Researcher: The target is the rRNA maturation RNase YbeY from Candidatus Harrisonbacteria: MKYGSVIVTEKKLEAYKKETAALVRRFLRLMGENDGYVEIYLVGNKFMEKNVLSFPAPNDVPRPDIKGKMLGEVYLNPIYIKSKKENFKYMLIHGLLHLLGYDHKRKTDRIVMEQKENELLVLLLDRQHPKKGKRT

The starting binder is this nanobody, with both chains numbered sequentially: QVQLQESGGGLVQAGGSLRLSCAGSGRTLSDFALAWFRQAPGKEREFVSSIGPVGQYTVYRDSVKGRFTIARDNAANAVYLQMNSLKPEDTAVYYCAAQEALDRNFYWGQGTQVTVSS

A model of the two together, with the target as the first chain:
Amino acid sequence: MKYGSVIVTEKKLEAYKKETAALVRRFLRLMGENDGYVEIYLVGNKFMEKNVLSFPAPNDVPRPDIKGKMLGEVYLNPIYIKSKKENFKYMLIHGLLHLLGYDHKRKTDRIVMEQKENELLVLLLDRQHPKKGKRT
Amino acid sequence: QVQLQESGGGLVQAGGSLRLSCAGSGRTLSDFALAWFRQAPGKEREFVSSIGPVGQYTVYRDSVKGRFTIARDNAANAVYLQMNSLKPEDTAVYYCAAQEALDRNFYWGQGTQVTVSS
Repeated sequence: MKYGSVIVTEKKLEAYKKETAALVRRFLRLMGENDGYVEIYLVGNKFMEKNVLSFPAPNDVPRPDIKGKMLGEVYLNPIYIKSKKENFKYMLIHGLLHLLGYDHKRKTDRIVMEQKENELLVLLLDRQHPKKGKRT
Repeated sequence: QVQLQESGGGLVQAGGSLRLSCAGSGRTLSDFALAWFRQAPGKEREFVSSIGPVGQYTVYRDSVKGRFTIARDNAANAVYLQMNSLKPEDTAVYYCAAQEALDRNFYWGQGTQVTVSS
């Protein structure tokens, strides 16, 4: 089963492709989206001066080329993310959660989404943090 | 808050060409995914083509592939549909649509009539 595709729009962004694909696959499995399909576009500042944008699959745009459940598109800018000293993997998880209907418009929704982001960051990216975080 | 206005429709002979334009106002379209739909009399509205906010990924319904080309021009705040090799079955009202990030719904234009005579 295919989890989707990672499209690199600039040669310098190729270094992020393998990591992105691996994280997307693990994310979909953990979230129970076994038939899910996503498209990730790795872009630079020329196309977008933001860290991440998500476009959940609209009801009226058929994708007959996709076998499975089209969840949507995420546009991710590693150059911008690095320049703002943000976490690339966290931003990808953030974008993917939006495709599943999480949002942060209300304070309570933001808290739920942030808790899920932090949980997934630990579970997907760093198994060396299964402990309770003694740093505070 | 974004308003869309189509233009460029009209009457054309089979085999001819038309270029549809859709101008955005109220907000810039640069962060929007953009699409064209069409509706023939007595039929449901159907997808024609879409283009992502970056302008690199396009989707076409099978019946228009190779004949129609969608393009966006963020400086002009517009999206276009170049329609070549037109057929009578392409006769419809064509609608421009825009999708904001995080939204599953479209903003819609009012439509422009395309009529292809045999």

Modeller: All structures and outcomes here are computed predictions, untested by experiment.

Researcher: What does F106Y do in the binder's CDR3?

Modeller: It is predicted to improve binding and gives us the working design. Either ring rests against target P58 and V61, so these contacts don't explain the gain. Elsewhere, binder R104 picks up target N59, while binder F47 and V59 lose packing.

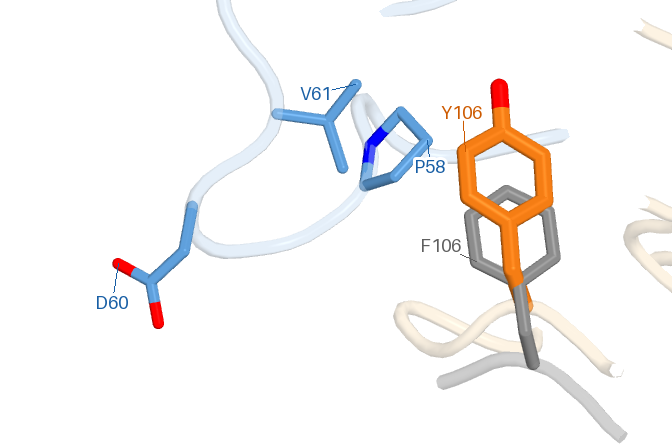
F106Y beside target P58, D60 and V61, with the old side chain gray, the new one orange and target residues blue. Each close-up shows one of several predicted models, with close polar atoms joined by dashes; a bond that most other predictions lack is treated as absent in the text.

Researcher: And P53L, in CDR2?

Modeller: The modelled interaction gets stronger, so we keep it. Leucine retains proline's contacts with target F55 and Y75, and its backbone now hydrogen-bonds to Y75. Replacing proline frees a backbone NH, which may explain that bond.

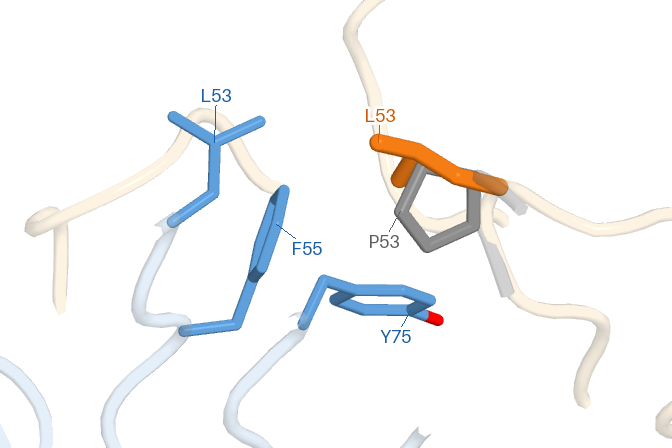
P53L with target L53, F55 and Y75.

Researcher: What about L102Y/D103E in CDR3?

Modeller: The modelled interface improves, and both mutations carry forward. Tyrosine keeps leucine's backbone pairing with target S54 and contact with H98, adding packing against target L53 and S54 and a hydrogen bond to the V52 backbone. Where binder D103 only grazed target P56, the longer glutamate forms a salt bridge with K105. Either mutation could be responsible.

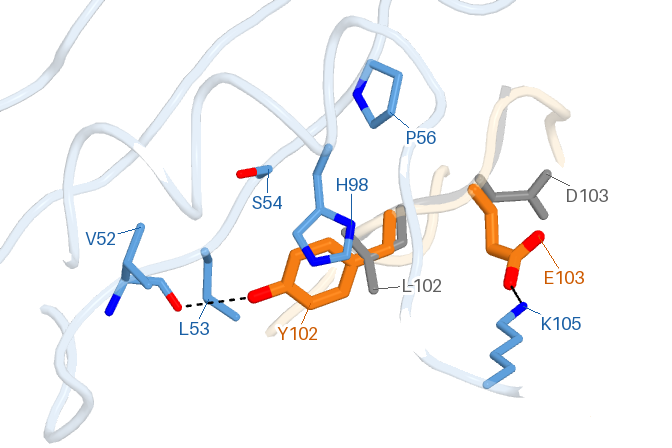
L102Y/D103E with target V52, L53, S54, P56, H98 and K105.

Researcher: How does L53Q fare in CDR2?

Modeller: It is predicted to impair binding severely. Glutamine keeps the backbone bond and touches target F55, but no longer packs against Y75. The salt bridge from binder D31 to target K50 is among the other losses. A polar amide probably suits this aromatic patch poorly, and leucine stays.

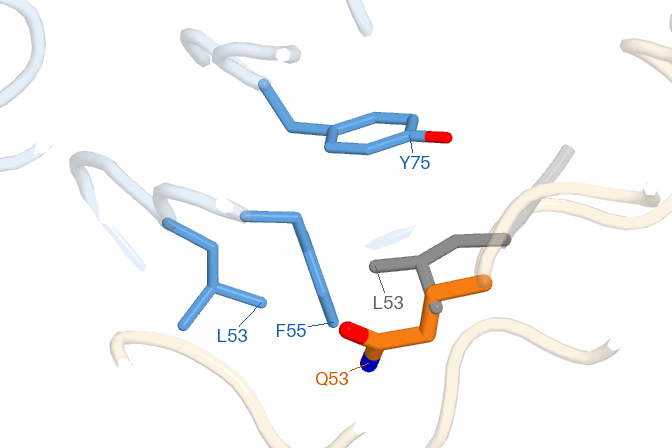
L53Q beside target L53, F55 and Y75.

Researcher: What happens with Y102E/R104L in CDR3?

Modeller: The modelled interaction gets much weaker, so neither is kept. Glutamate bonds to target H98 and R135, but gives up tyrosine's hold on target V52 and L53. Leucine still meets target P56, yet arginine's hydrogen bonds to the backbones of A57, N59 and L99 disappear. The new polar contacts apparently cannot compensate.

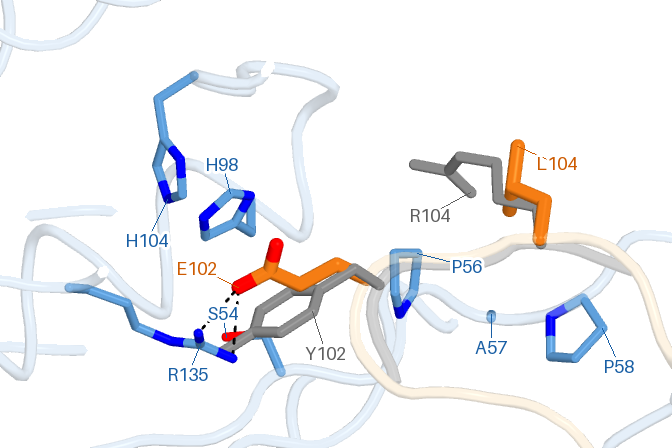
Y102E/R104L with target S54, P56, A57, H98 and R135.

Researcher: And Y102M alone?

Modeller: The modelled interface deteriorates, and tyrosine stays. Methionine preserves the backbone pairing with target S54 and contact with H98, but loses the packing against target L53 and S54 and the bond to V52. This suggests that tyrosine's ring, its hydroxyl or both matter.

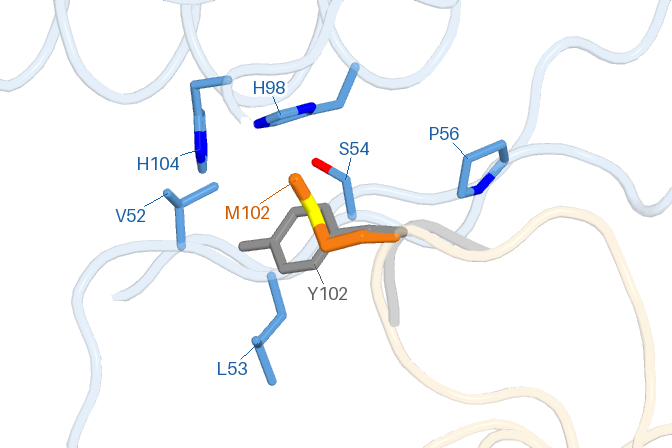
Y102M with target V52, L53, S54 and H98.

Researcher: What does V54N do in CDR2?

Modeller: It is predicted to impair binding greatly and is dropped. Valine touches target T9 and F47, whereas asparagine keeps only F47. Placing an amide against a nonpolar surface may cost it bonds to water that nothing replaces.

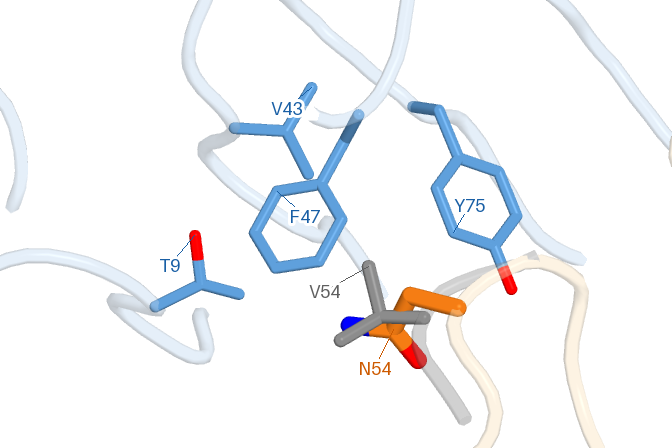
V54N among target T9, V43, F47 and Y75.

Researcher: And next door, L53N?

Modeller: The modelled interface deteriorates sharply, so the working design stands. Asparagine retains leucine's contacts with target F55 and Y75, though binder F37, F47 and V54 lose packing elsewhere. As with glutamine, polarity is the likely problem: touching an aromatic ring need not be favorable.

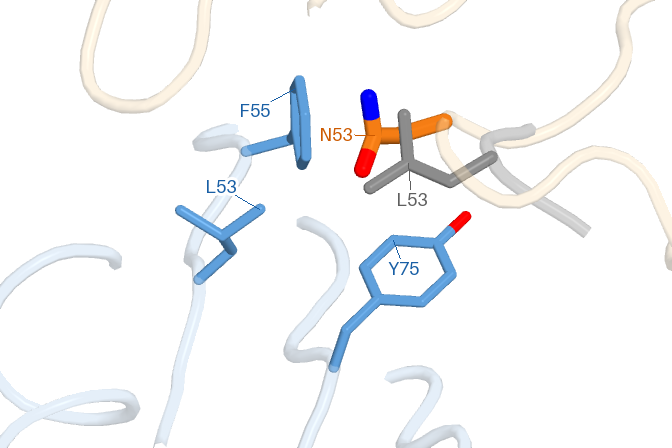
L53N with target L53, F55 and Y75.

Researcher: What about Q56G/Y102F, across CDR2 and CDR3?

Modeller: The modelled interaction gets weaker, and we keep neither. Binder position 56 has no stable target contact either way. Phenylalanine packs like tyrosine but lacks the hydroxyl, and the bond to target V52 goes, as do backbone-mediated bonds from binder R104 and Y106 to target N59 and D60. The hydroxyl may matter, but so may glycine's flexibility.

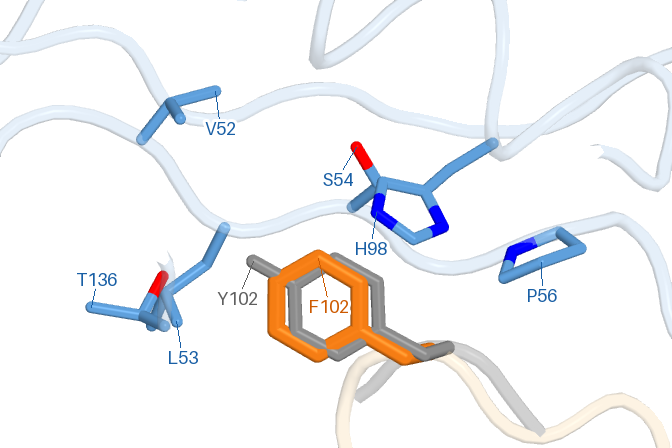
Y102F with target V52, L53, S54 and H98.

Researcher: How does L53K/Y106E do in those same loops?

Modeller: The pair is predicted to impair binding heavily and is discarded. Leucine lay against target F55 and Y75, and tyrosine against target P58 and V61, but neither replacement can be placed reliably. Charges plausibly suit these nonpolar patches badly, although their separate effects are unknown.

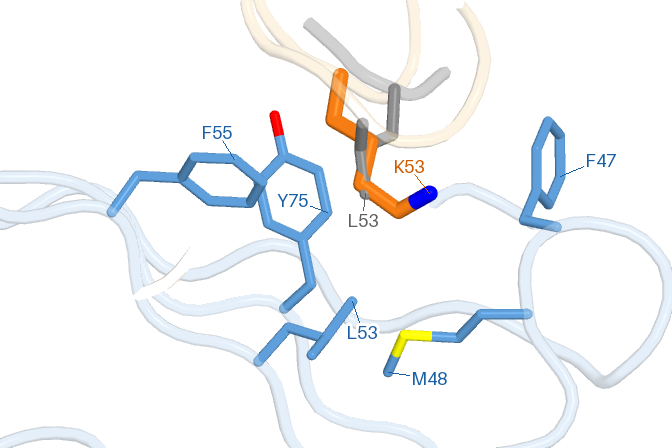
L53K with target F47, M48, L53, F55 and Y75.

Researcher: And F32W/T58P, in CDR1 and CDR2?

Modeller: The modelled interaction gets stronger, and both join the working design. Tryptophan, like phenylalanine, only brushes target F55, and binder position 58 makes no lasting contact before or after. Framework W108 gains a hydrogen bond to target D60. The mutated residues' contacts don't explain the result, so the effect may come through loop shape.

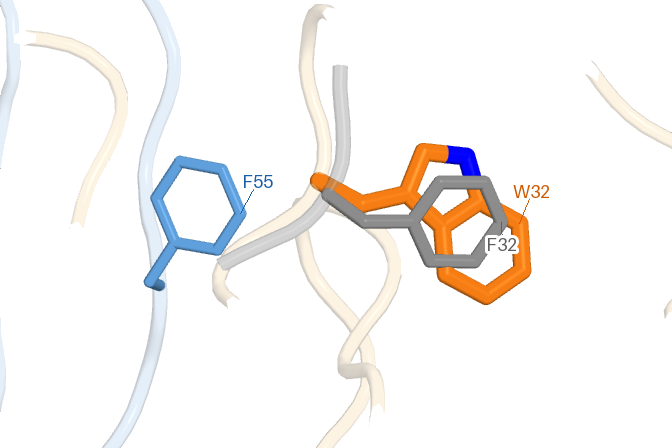
F32W beside target F55.

Researcher: What comes of Y102E/Y106W in CDR3?

Modeller: The modelled interface deteriorates, so both tyrosines remain. Glutamate loses the bond to target V52 and the packing against target L53 and S54. Tryptophan touches target P58 and hydrogen-bonds to D60, but lets go of V61. Framework contacts also rearrange, and neither mutation can be singled out.

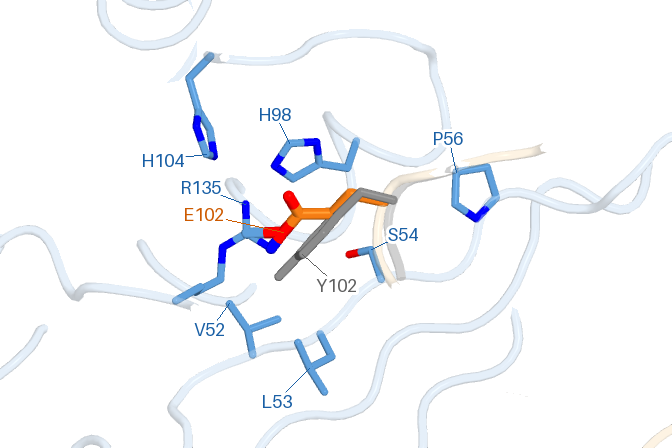
Y102E with target V52, L53, S54, H98 and R135.

Researcher: And L53V/Y106L, in CDR2 and CDR3?

Modeller: This design is predicted to impair binding and is set aside. Valine keeps leucine's contacts with target F55 and Y75. Binder L106 holds target P58 but loses V61 and the bond to D60, while framework packing shifts. Being hydrophobic at both positions seems insufficient.

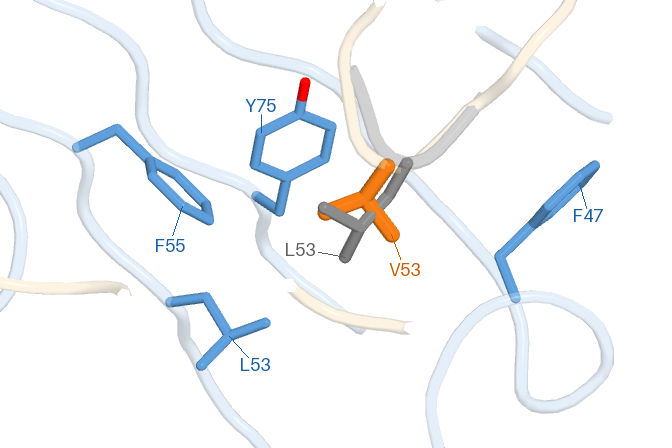
L53V with target F47, L53, F55 and Y75.

Researcher: What about D31I/Y106F, in CDR1 and CDR3?

Modeller: The modelled interaction gets weaker, leaving the working design unchanged. Isoleucine trades the salt bridge with target K50 for packing against target L53. Phenylalanine still meets target P58 and V61, but its backbone no longer bonds to D60. Either polar loss could contribute, as could reduced framework packing.

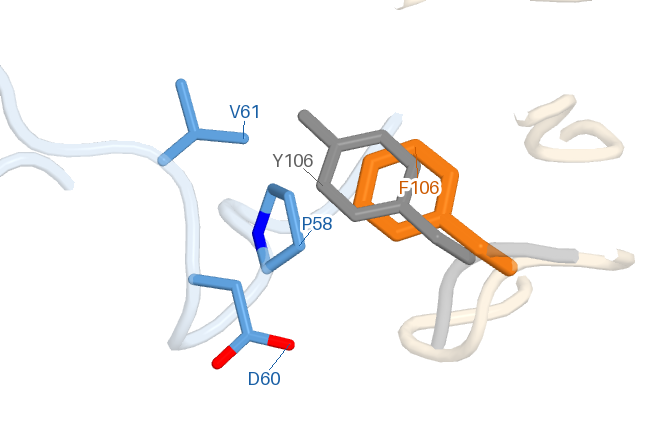
Y106F with target P58, D60 and V61.

Researcher: How does W32L/L53Y fare, in CDR1 and CDR2?

Modeller: The modelled interface deteriorates, and neither is adopted. Binder position 32 still only skims target F55. Tyrosine keeps leucine's contacts and also reaches target M48 and L53. Binder Q56 gains target F47, while binder V54 loses T9. The bulkier ring may displace its loop, or losing tryptophan may be the cost.

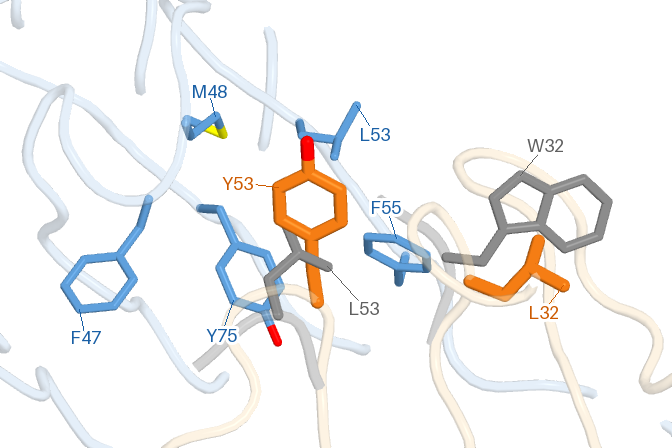
W32L/L53Y with target F47, M48, L53, F55 and Y75.

Researcher: Which design is best overall?

Modeller: The one carrying F32W/P53L/T58P/L102Y/D103E/F106Y. Its modelled interaction is much stronger than the starting binder's, and its interface is predicted with confidence.

Its sequence is: QVQLQESGGGLVQAGGSLRLSCAGSGRTLSDWALAWFRQAPGKEREFVSSIGLVGQYPVYRDSVKGRFTIARDNAANAVYLQMNSLKPEDTAVYYCAAQEAYERNYYWGQGTQVTVSS

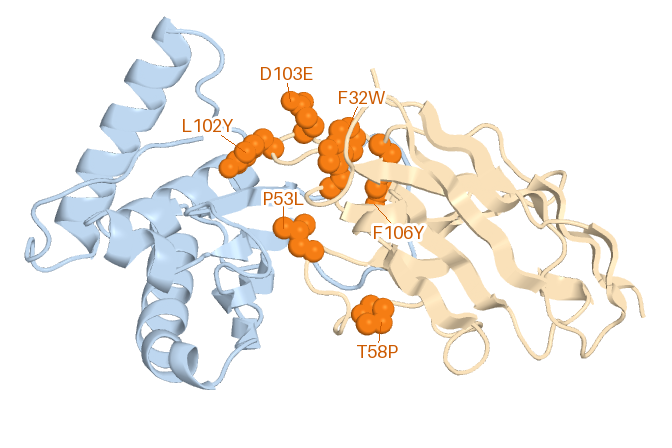
The final complex, with the target pale blue, the binder pale orange and side chains that differ from the start as orange spheres.

Researcher: So what does this target want from a binder?

Modeller: In CDR2, the predictions favor nonpolar side chains: leucine at 53 against target F55 and Y75, and valine at 54 against target T9, F47 and Y75. In CDR3, they favor tyrosine at 102, combining packing and hydrogen bonding along target V52 to S54, and tyrosine at 106 over target P58 and V61.

Around these, the favored design pairs binder D31 and E103 with target K50 and K105, and bonds R104 to the target's backbone. It also carries W32 and P58, which may help indirectly. None of these is varied alone, so their individual value is less certain.

The predictions argue most clearly against polar amides at binder 53 or 54, and also against methionine at 102. Combinations that put charges at 53, 102 or 106 fare poorly too, even where a new salt bridge forms.